# Mutating an antibody Fv against a DUF433 protein

The target was a DUF433 domain-containing protein from Gloeobacterales: MTNGRTPTAYRHIELTEDGQAILADSQIKVKQLAAEHTAWGSGPEALVGAHHPLTLAQILSALAYYYDHKEQLDSEIQSDQERTDQQRALQQQQPSPALEKLRALKAAQSIGQTEL

The starting Fv, numbered sequentially along each chain, was: VH: QVQLTESGPGLVAPSQSLSITCTVSGFSLTNYVLHWVRQPPGKGLEWLVVINLLGTNQYNSALKSRLSISKDNSKSQVFLKMNSLQTDDTAMYYCARALEMDYWGQGTTLTVSS VL: DIELTQSPATLSVTPGDSVSLSCRASQSVGKILHWYQQKSHESPRLLIKYGSKSVSGIPSRFSGSGSGTDFTLSINSVETEDFGMYFCQQYRNFIATFGGGTKLEIK

Structure prediction before any mutation:
């Protein structure tokens, strides 16, 4: 049980201390389900199927909460996506140690030396 | 009435690029994702790519380096490009609607041959 | 990628027989598994969605069961128009794969 959770008017939906809407018996965020729904067209049946053991009642409550708070949640989803894209772009500018090791192995192979 | 229609060049030489179009009617591309699936003669179904409502996509990992997909919601069209064609890319190419692929086009045949 | 293994590869039956086709996933797909029929020279047709959910316009003799990794398509009293190929498909994590298919043919 997480202290500081606030009930909402939506059955199954609570707010965390940070104001994040979640499914009460899990840590699954309403905006996670909403992002899947809006990007992929996943209806209630698809969401139930992908998020076992969530029930149809839980999924429908999350979607109802989403549509009543659509402007706020769409903005949060967009901000999360922009943050993820920025982090990915920065990572591509600084190659990982594994990628640098692979490049070194390929270079060694191209000059006929031992494989590493 | 939901309808999907594929169109493409029919015959393409090896090493060239494929461009095929799926034209849809009876629904909006802002409400449904769209897949491309191919079937070589006498063989099973091979999924290629999906484009979602926001215009982003997921690819068959083995083919990702050769595929690109885009759409024009206002023209009700989805476009598939495949580079570096080989003879084993010869297949029927289908587009299909929704994650569960509830409607399919009739398919367009691509032959890759000299 | 999640592999789907269909068995048997070919199933020979007499009209009126009841049959079951198997689809096994290499890892759990929950209920995100769909069944298609493809007759010769036709596009695939969706038969069953989400493991067991009926599809409008599909005869009631087709049913599905299973979740996770083991799924079954059942045809109660096969009719002559049912002969053809049957494919399963999953799209967990929005990367789809198809099984290799089961050919249903007349004995």
């Amino acid at each position: 049980m997480t202290n500081g959770r606030t009930p909402t008017a939506y059955r199954h939906i609570e707010l965390t201390e940070d104001g994040q809407a979640i499914l009460a018996d899990s840590q699954i965020k309403v905006k996670q389900l909403a992002a899947e729904h809006t990007a992929w067209g996943s209806g209630p049946e698809a969401l139930v199927g992908a998020h076992h053991p969530l029930t149809l009642a839980q999924i429908l409550s999350a979607l109802a909460y989403y549509y009543d708070h659509k402007e706020q949640l769409d903005s949060e989803i967009q901000s999360d996506q922009e943050r993820t894209d920025q982090q990915r772009a920065l990572q591509q500018q600084q190659p990982s140690p594994a990628l640098e090791k692979l490049r070194a192995l390929k270079a060694a192979q191209s000059i006929g030396q031992t494989e590493l | 009435q939901v309808q999907l229609t594929e169109s493409g060049p029919g015959l393409v030489a090896p090493s060239q690029s494929l461009s095929i179009t799926c034209t849809v009617s009876g629904f909006s591309l802002t409400n449904y994702v769209l897949h491309w699936v191919r079937q070589p003669p006498g063989k099973g179904l091979e999924w290629l790519v999906v484009i979602n409502l926001l215009g982003t996509n997921q690819y068959n990992s083995a083919l990702k380096s050769r595929l690109s997909i885009s759409k024009d919601n206002s023209k009700s069209q989805v476009f598939l490009k495949m580079n570096s064609l080989q003879t084993d890319d010869t297949a029927m190419y289908y587009c299909a609607r929704a994650l569960e692929m509830d409607y399919w086009g009739q398919g367009t045949t691509l032959t890759v041959s000299s | 990628d999640i592999e789907l293994t269909q068995s048997p590869a070919t199933l020979s039956v007499t009209p009126g027989d009841s049959v079951s086709l198997s689809c096994r996933a290499s890892q759990s797909v929950g209920k995100i598994l769909h069944w298609y029929q493809q007759k010769s020279h036709e596009s695939p047709r969706l038969l069953i969605k989400y493991g067991s959910k009926s599809v409008s316009g599909i005869p009631s003799r087709f049913s599905g069961s299973g979740s996770g990794t083991d799924f079954t398509l059942s045809i109660n009293s096969v009719e002559t128009e049912d002969f053809g190929m049957y494919f399963c498909q999953q799209y967990r994590n929005f990367i789809a794969t198809f099984g290799g298919g089961t050919k249903l043919e007349i004995k």

All structures and outcomes here were predicted rather than measured, and real binding may differ.

## Round 1: heavy L99R and light Y50A

With heavy L99R and light Y50A, the design ranked far lower than the start, which remained the incumbent. Heavy L99 in CDR-H3 had rested against target W40, and light Y50 in CDR-L2 against target E45 and A46. The variant could not be placed reliably. A charge beside the tryptophan or the loss of the tyrosine ring could have been responsible.

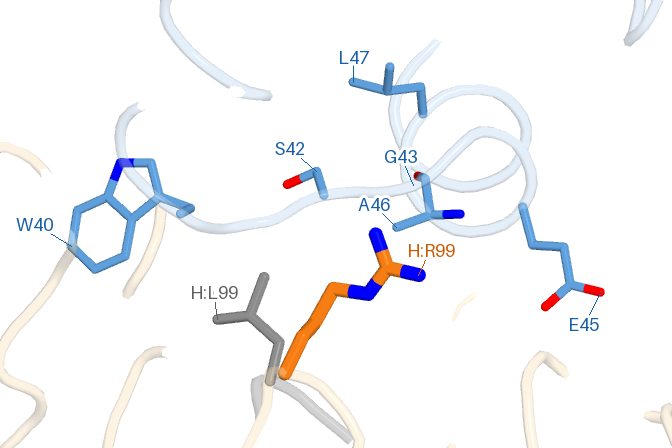
Heavy L99R overlaid on the earlier pose, with the old side chain gray, the new one orange and target residues, including W40, S42 and E45, blue. Each close-up shows one of several predicted models, with close polar atoms joined by dashes; a bond that most other predictions lack is treated as absent in the text.

## Round 2: heavy L53M and light Y50L/R92D

Heavy L53M with light Y50L/R92D left the ranking about level and was not kept. In a shifted pose, the CDR-H2 methionine retained the backbone hydrogen bond to target A39 but lost contact with W40. Light L50 still covered target E45 and A46, suggesting that a ring was not essential there. Light R92D in CDR-L3 gave up only a glancing contact with target A50.

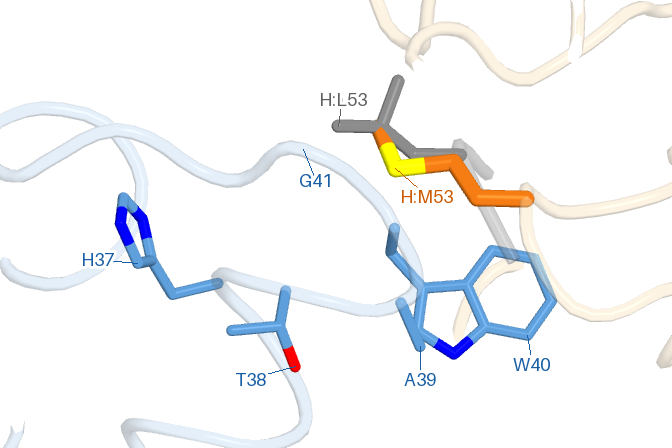
Heavy L53M beside target A39, W40 and G41.

## Round 3: heavy L54Y and light Y50S

Under heavy L54Y and light Y50S, the modelled interface deteriorated sharply. Heavy L54 in CDR-H2 had leaned on target A39, and no dependable pose emerged for the variant. As in round 1, shrinking light Y50 may have uncovered target E45 and A46, though the bulkier heavy Y54 could also have been at fault.

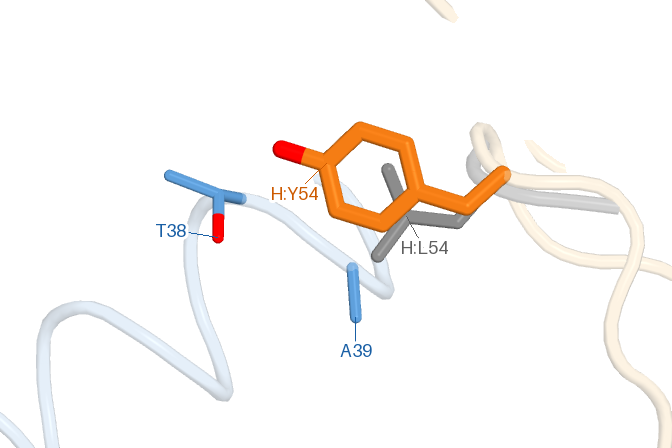
Heavy L54Y overlaid on the earlier pose, near target T38 and A39.

## Round 4: light G30K

Light G30K ranked higher and became the incumbent. The CDR-L1 glycine had only grazed target G49, whereas the lysine lay against target H52 and hydrogen-bonded to its backbone. As the pose shifted, light K31 gained contacts with target G49 and H52, and light I32 lost target A46. The long side chain probably helped by reaching surface that glycine could not.

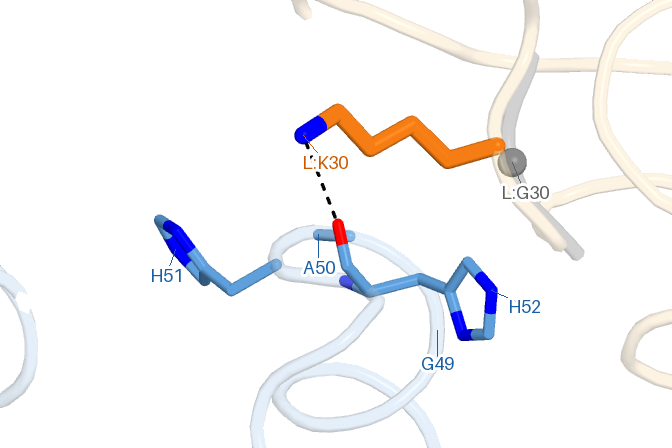
Light G30K with target G49, A50, H51 and H52.

## Round 5: light F94L

Light F94L was expected to reduce affinity greatly. Both side chains at this CDR-L3 position touched target W40, but the pose moved with leucine. A flat aromatic ring likely fitted against the tryptophan in a way that a smaller, branched side chain could not.

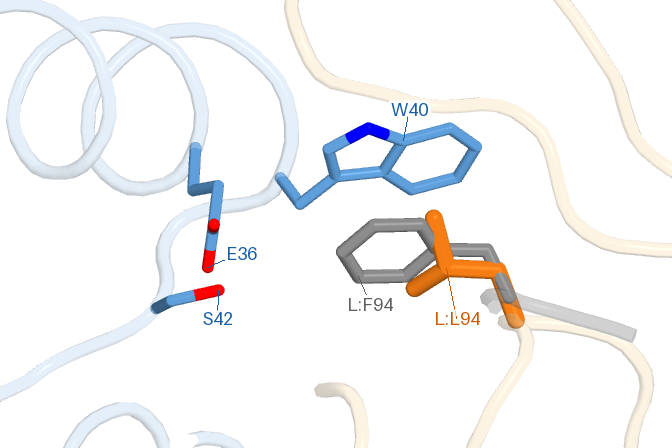
Light F94L among target E36, W40 and S42.

## Round 6: heavy L53F

Heavy L53F ranked lower than the incumbent. The pose shifted, yet phenylalanine kept the backbone hydrogen bond to target A39 and the contacts with A39, W40 and G41. The contacts alone did not explain the drop.

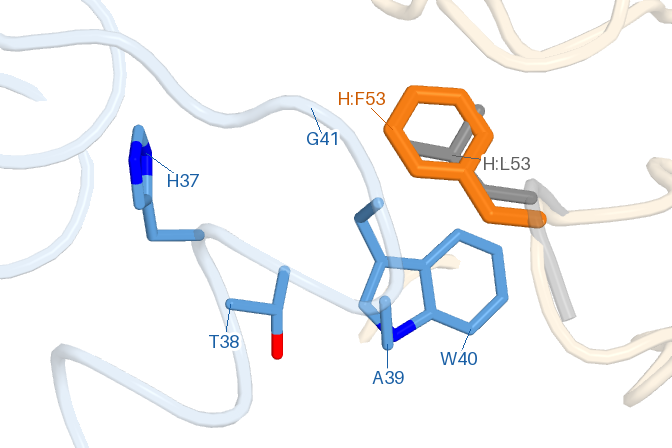
Heavy L53F near target A39, W40 and G41, with the old binder overlaid on the new pose.

## Round 7: heavy L53Y/L99T and light K49R

Combining heavy L53Y/L99T with light K49R made the modelled interface deteriorate severely. Both leucines had touched target W40, and light K49, a framework residue, had formed a salt bridge with target E45. The variant had no trustworthy pose. Arginine preserved the charge, so the more polar surroundings of W40 were a plausible cause, but no mutation was isolated.

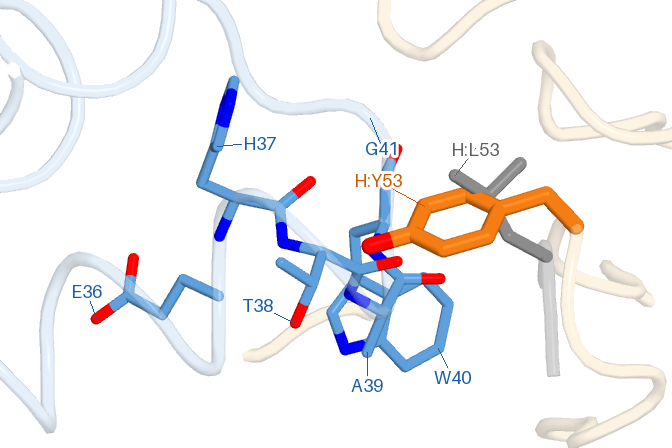
Heavy L53Y overlaid on the earlier pose, beside target A39, W40 and G41.

## Round 8: light K31D/K53Y

Light K31D/K53Y was expected to leave affinity about unchanged, and the incumbent stayed. Light D31 kept the backbone hydrogen bond to target G49 and added a hydrogen bond to H52. Light Y53 in CDR-L2 met target E45 more fully than lysine had, while light K30 switched from target H52 to A50. The gains and losses may have cancelled.

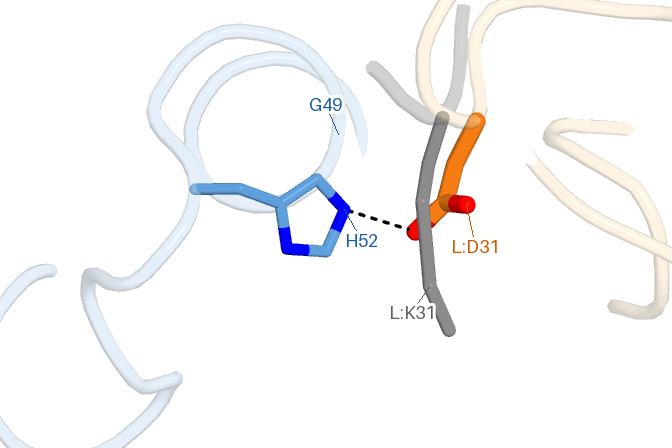
Light K31D with target G49 and H52.

## Round 9: heavy N52R and light Y91H

The pairing of heavy N52R and light Y91H ranked far lower. Heavy N52 in CDR-H2 had nestled against target A39 and W40, while light Y91 in CDR-L3 had only brushed target A46. The variant's placement was uncertain. Arginine may have been too large, although this round could not separate the two mutations.

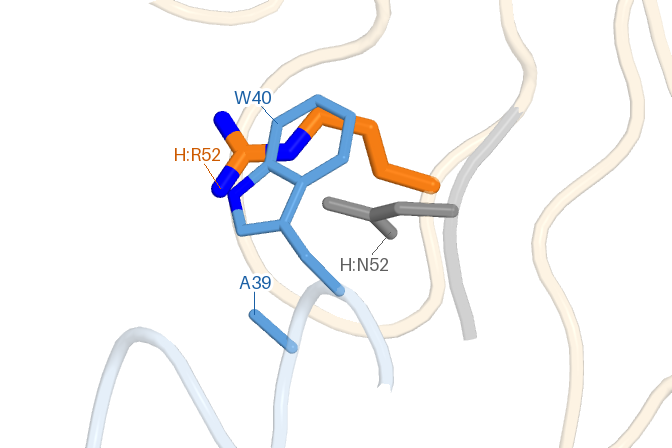
Heavy N52R overlaid on the earlier pose, next to target A39 and W40.

## Round 10: light I32Q

With light I32Q, the modelled interface held steady, and the mutation was not adopted. Glutamine sat against target G49 and A50 just as isoleucine had, suggesting that this CDR-L1 position tolerated polar as well as hydrophobic side chains.

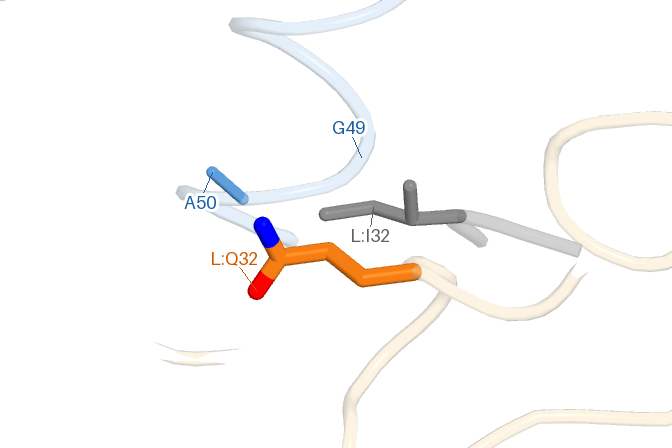
Light I32Q beside target G49 and A50.

## Round 11: heavy Q58R and light I32L/R92L

Heavy Q58R and light I32L/R92L together improved the modelled interface, and all three were carried forward. Heavy R58 in CDR-H2 still touched target W40, light L32 still touched target G49 and A50, and light position 92 had no stable contact before or after. The pose shifted, light K30 moved its hydrogen bond from the backbone of target H52 to that of A50, and light K31 lost H52. The overall fit may have been better, but no single mutation could be credited.

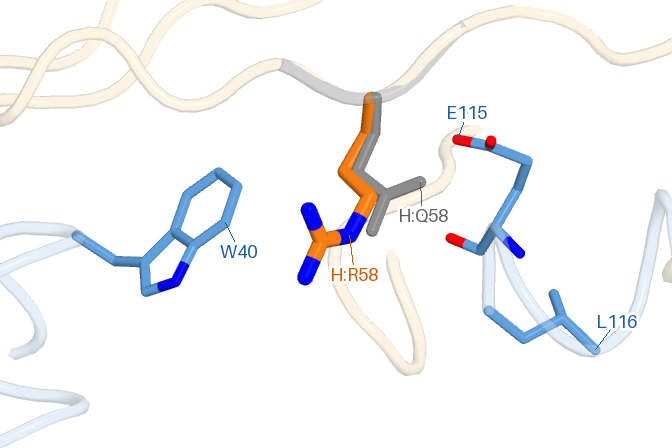
Heavy Q58R with target W40, E115 and L116, the old binder overlaid on the new pose.

## Round 12: heavy N52V/Y59N and light K53H

Heavy N52V/Y59N with light K53H ranked far below the new incumbent. Heavy N52 had contacted target A39 and W40, light K53 had skimmed target E45, and heavy Y59 had made no lasting contact. No reliable complex was predicted. Branched valine or the loss of the tyrosine might have distorted CDR-H2.

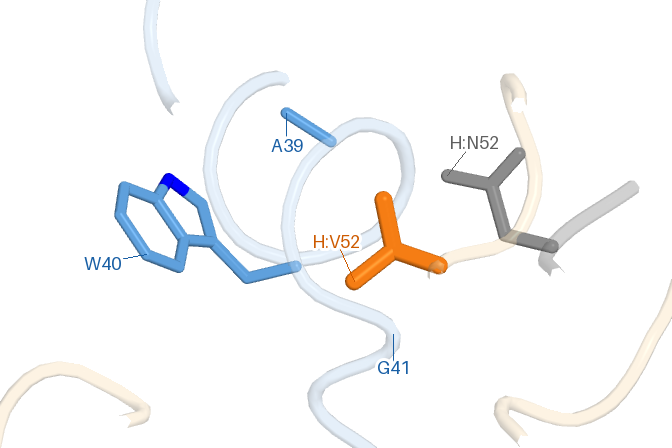
Heavy N52V near target A39, W40 and G41.

## Round 13: heavy N31K

Heavy N31K made little difference to the ranking and was set aside. Neither residue at this CDR-H1 position engaged the target consistently, so the added charge presumably had no partner.

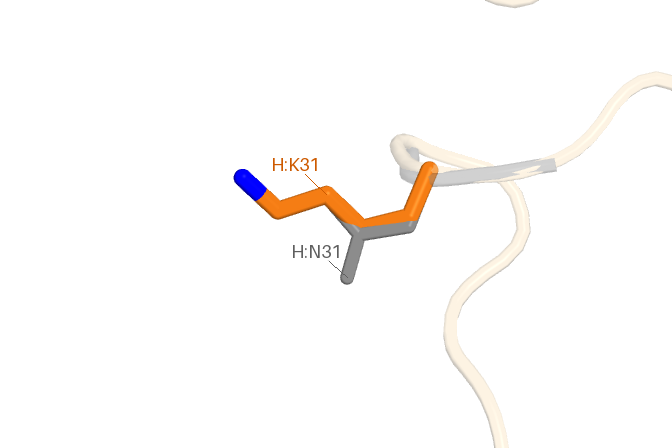
Heavy N31K, with no target residue close enough to draw.

## Round 14: heavy N52R

On its own, heavy N52R was expected to reduce affinity drastically. Asparagine had fitted against target A39 and W40, whereas the arginine variant found no convincing pose. This mutation was therefore enough to cause a drop like that in round 9, probably by forcing a long, charged side chain into a tight space.

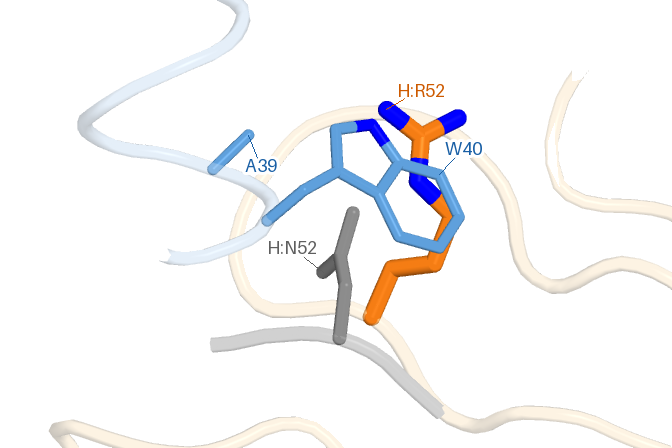
Heavy N52R superimposed on the earlier pose, with target A39 and W40.

## Round 15: light F94I

After light F94I, the modelled interface deteriorated steeply. Phenylalanine had touched target E36 and W40, but isoleucine kept only W40, in a shifted pose. Together with round 5, this suggested that hydrophobicity was not enough and that the ring's size or shape mattered.

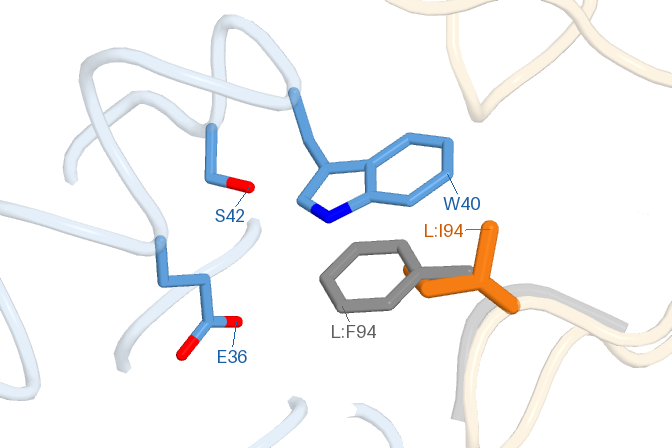
Light F94I among target E36, W40 and S42.

## Round 16: heavy M101L and light K31L

Heavy M101L plus light K31L was expected to enhance affinity, and this design became the incumbent. Light L31 kept the backbone hydrogen bond and contact with target G49 and also reached H52. The pose shifted, and light K30 let go of target A50. Leucine may have offered the histidine ring a better nonpolar surface. Heavy position 101 in CDR-H3 had no persistent target contact with either residue, but it could have contributed indirectly.

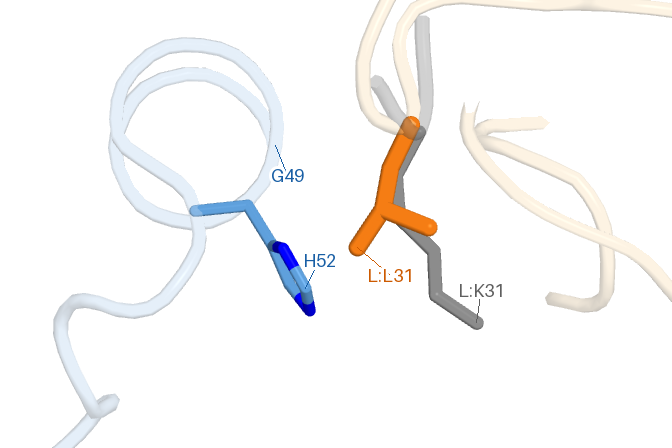
Light K31L beside target G49 and H52.

## Round 17: heavy N52G

Heavy N52G ranked about level with the incumbent and was not kept. Glycine made only faint contact with target A39 and W40, but heavy T56 came into contact with W40, perhaps compensating. The position seemed to tolerate losing its side chain much better than gaining a large one.

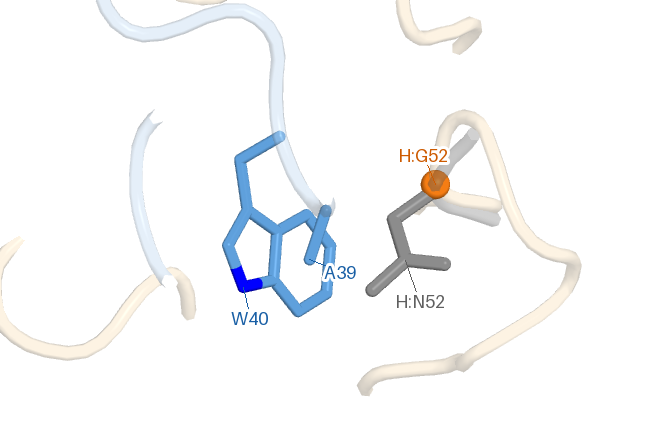
Heavy N52G with target A39 and W40.

## The best design

The best design came from round 16 and carried heavy Q58R/M101L and light G30K/K31L/I32L/R92L: VH: QVQLTESGPGLVAPSQSLSITCTVSGFSLTNYVLHWVRQPPGKGLEWLVVINLLGTNRYNSALKSRLSISKDNSKSQVFLKMNSLQTDDTAMYYCARALELDYWGQGTTLTVSS VL: DIELTQSPATLSVTPGDSVSLSCRASQSVKLLLHWYQQKSHESPRLLIKYGSKSVSGIPSRFSGSGSGTDFTLSINSVETEDFGMYFCQQYLNFIATFGGGTKLEIK

It ranked far higher than the start, and its interface was predicted with confidence.

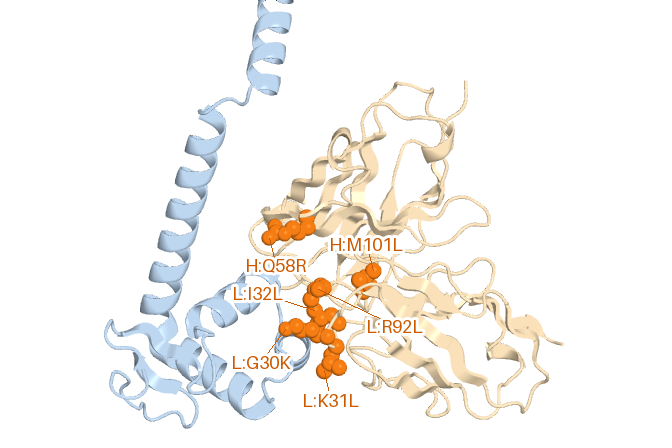
The whole final complex, with the target pale blue, the binder pale orange and side chains that differ from the start as orange spheres.

## What this target wants from a binder

The predictions favored a largely hydrophobic surround for target W40, formed by heavy V33, V50, N52, L53, R58 and L99 and light F94. The clearest preferences were for the aromatic ring at light 94 and a small residue, asparagine or glycine, at heavy 52. Heavy 53, whose backbone bonded to target A39, suited leucine and appeared to tolerate methionine. The leucines at heavy 54 and 99 looked worth keeping, though they were only changed in combinations.

Along the target stretch from E45 to H52, the favored design paired light K49 with E45 and covered E45 and A46 with light Y50, where leucine also seemed acceptable. In CDR-L1, lysine beat glycine at light 30, although its contacts did not persist. Light 31 kept its backbone bond to target G49 with every side chain tried, and leucines at light 31 and 32 each belonged to an improving combination.

The predictions argued against arginine at heavy 52, phenylalanine at heavy 53, and leucine or isoleucine at light 94. Small residues at light 50 and polar or charged ones at heavy 99 also looked risky, though that evidence came only from rounds with several mutations.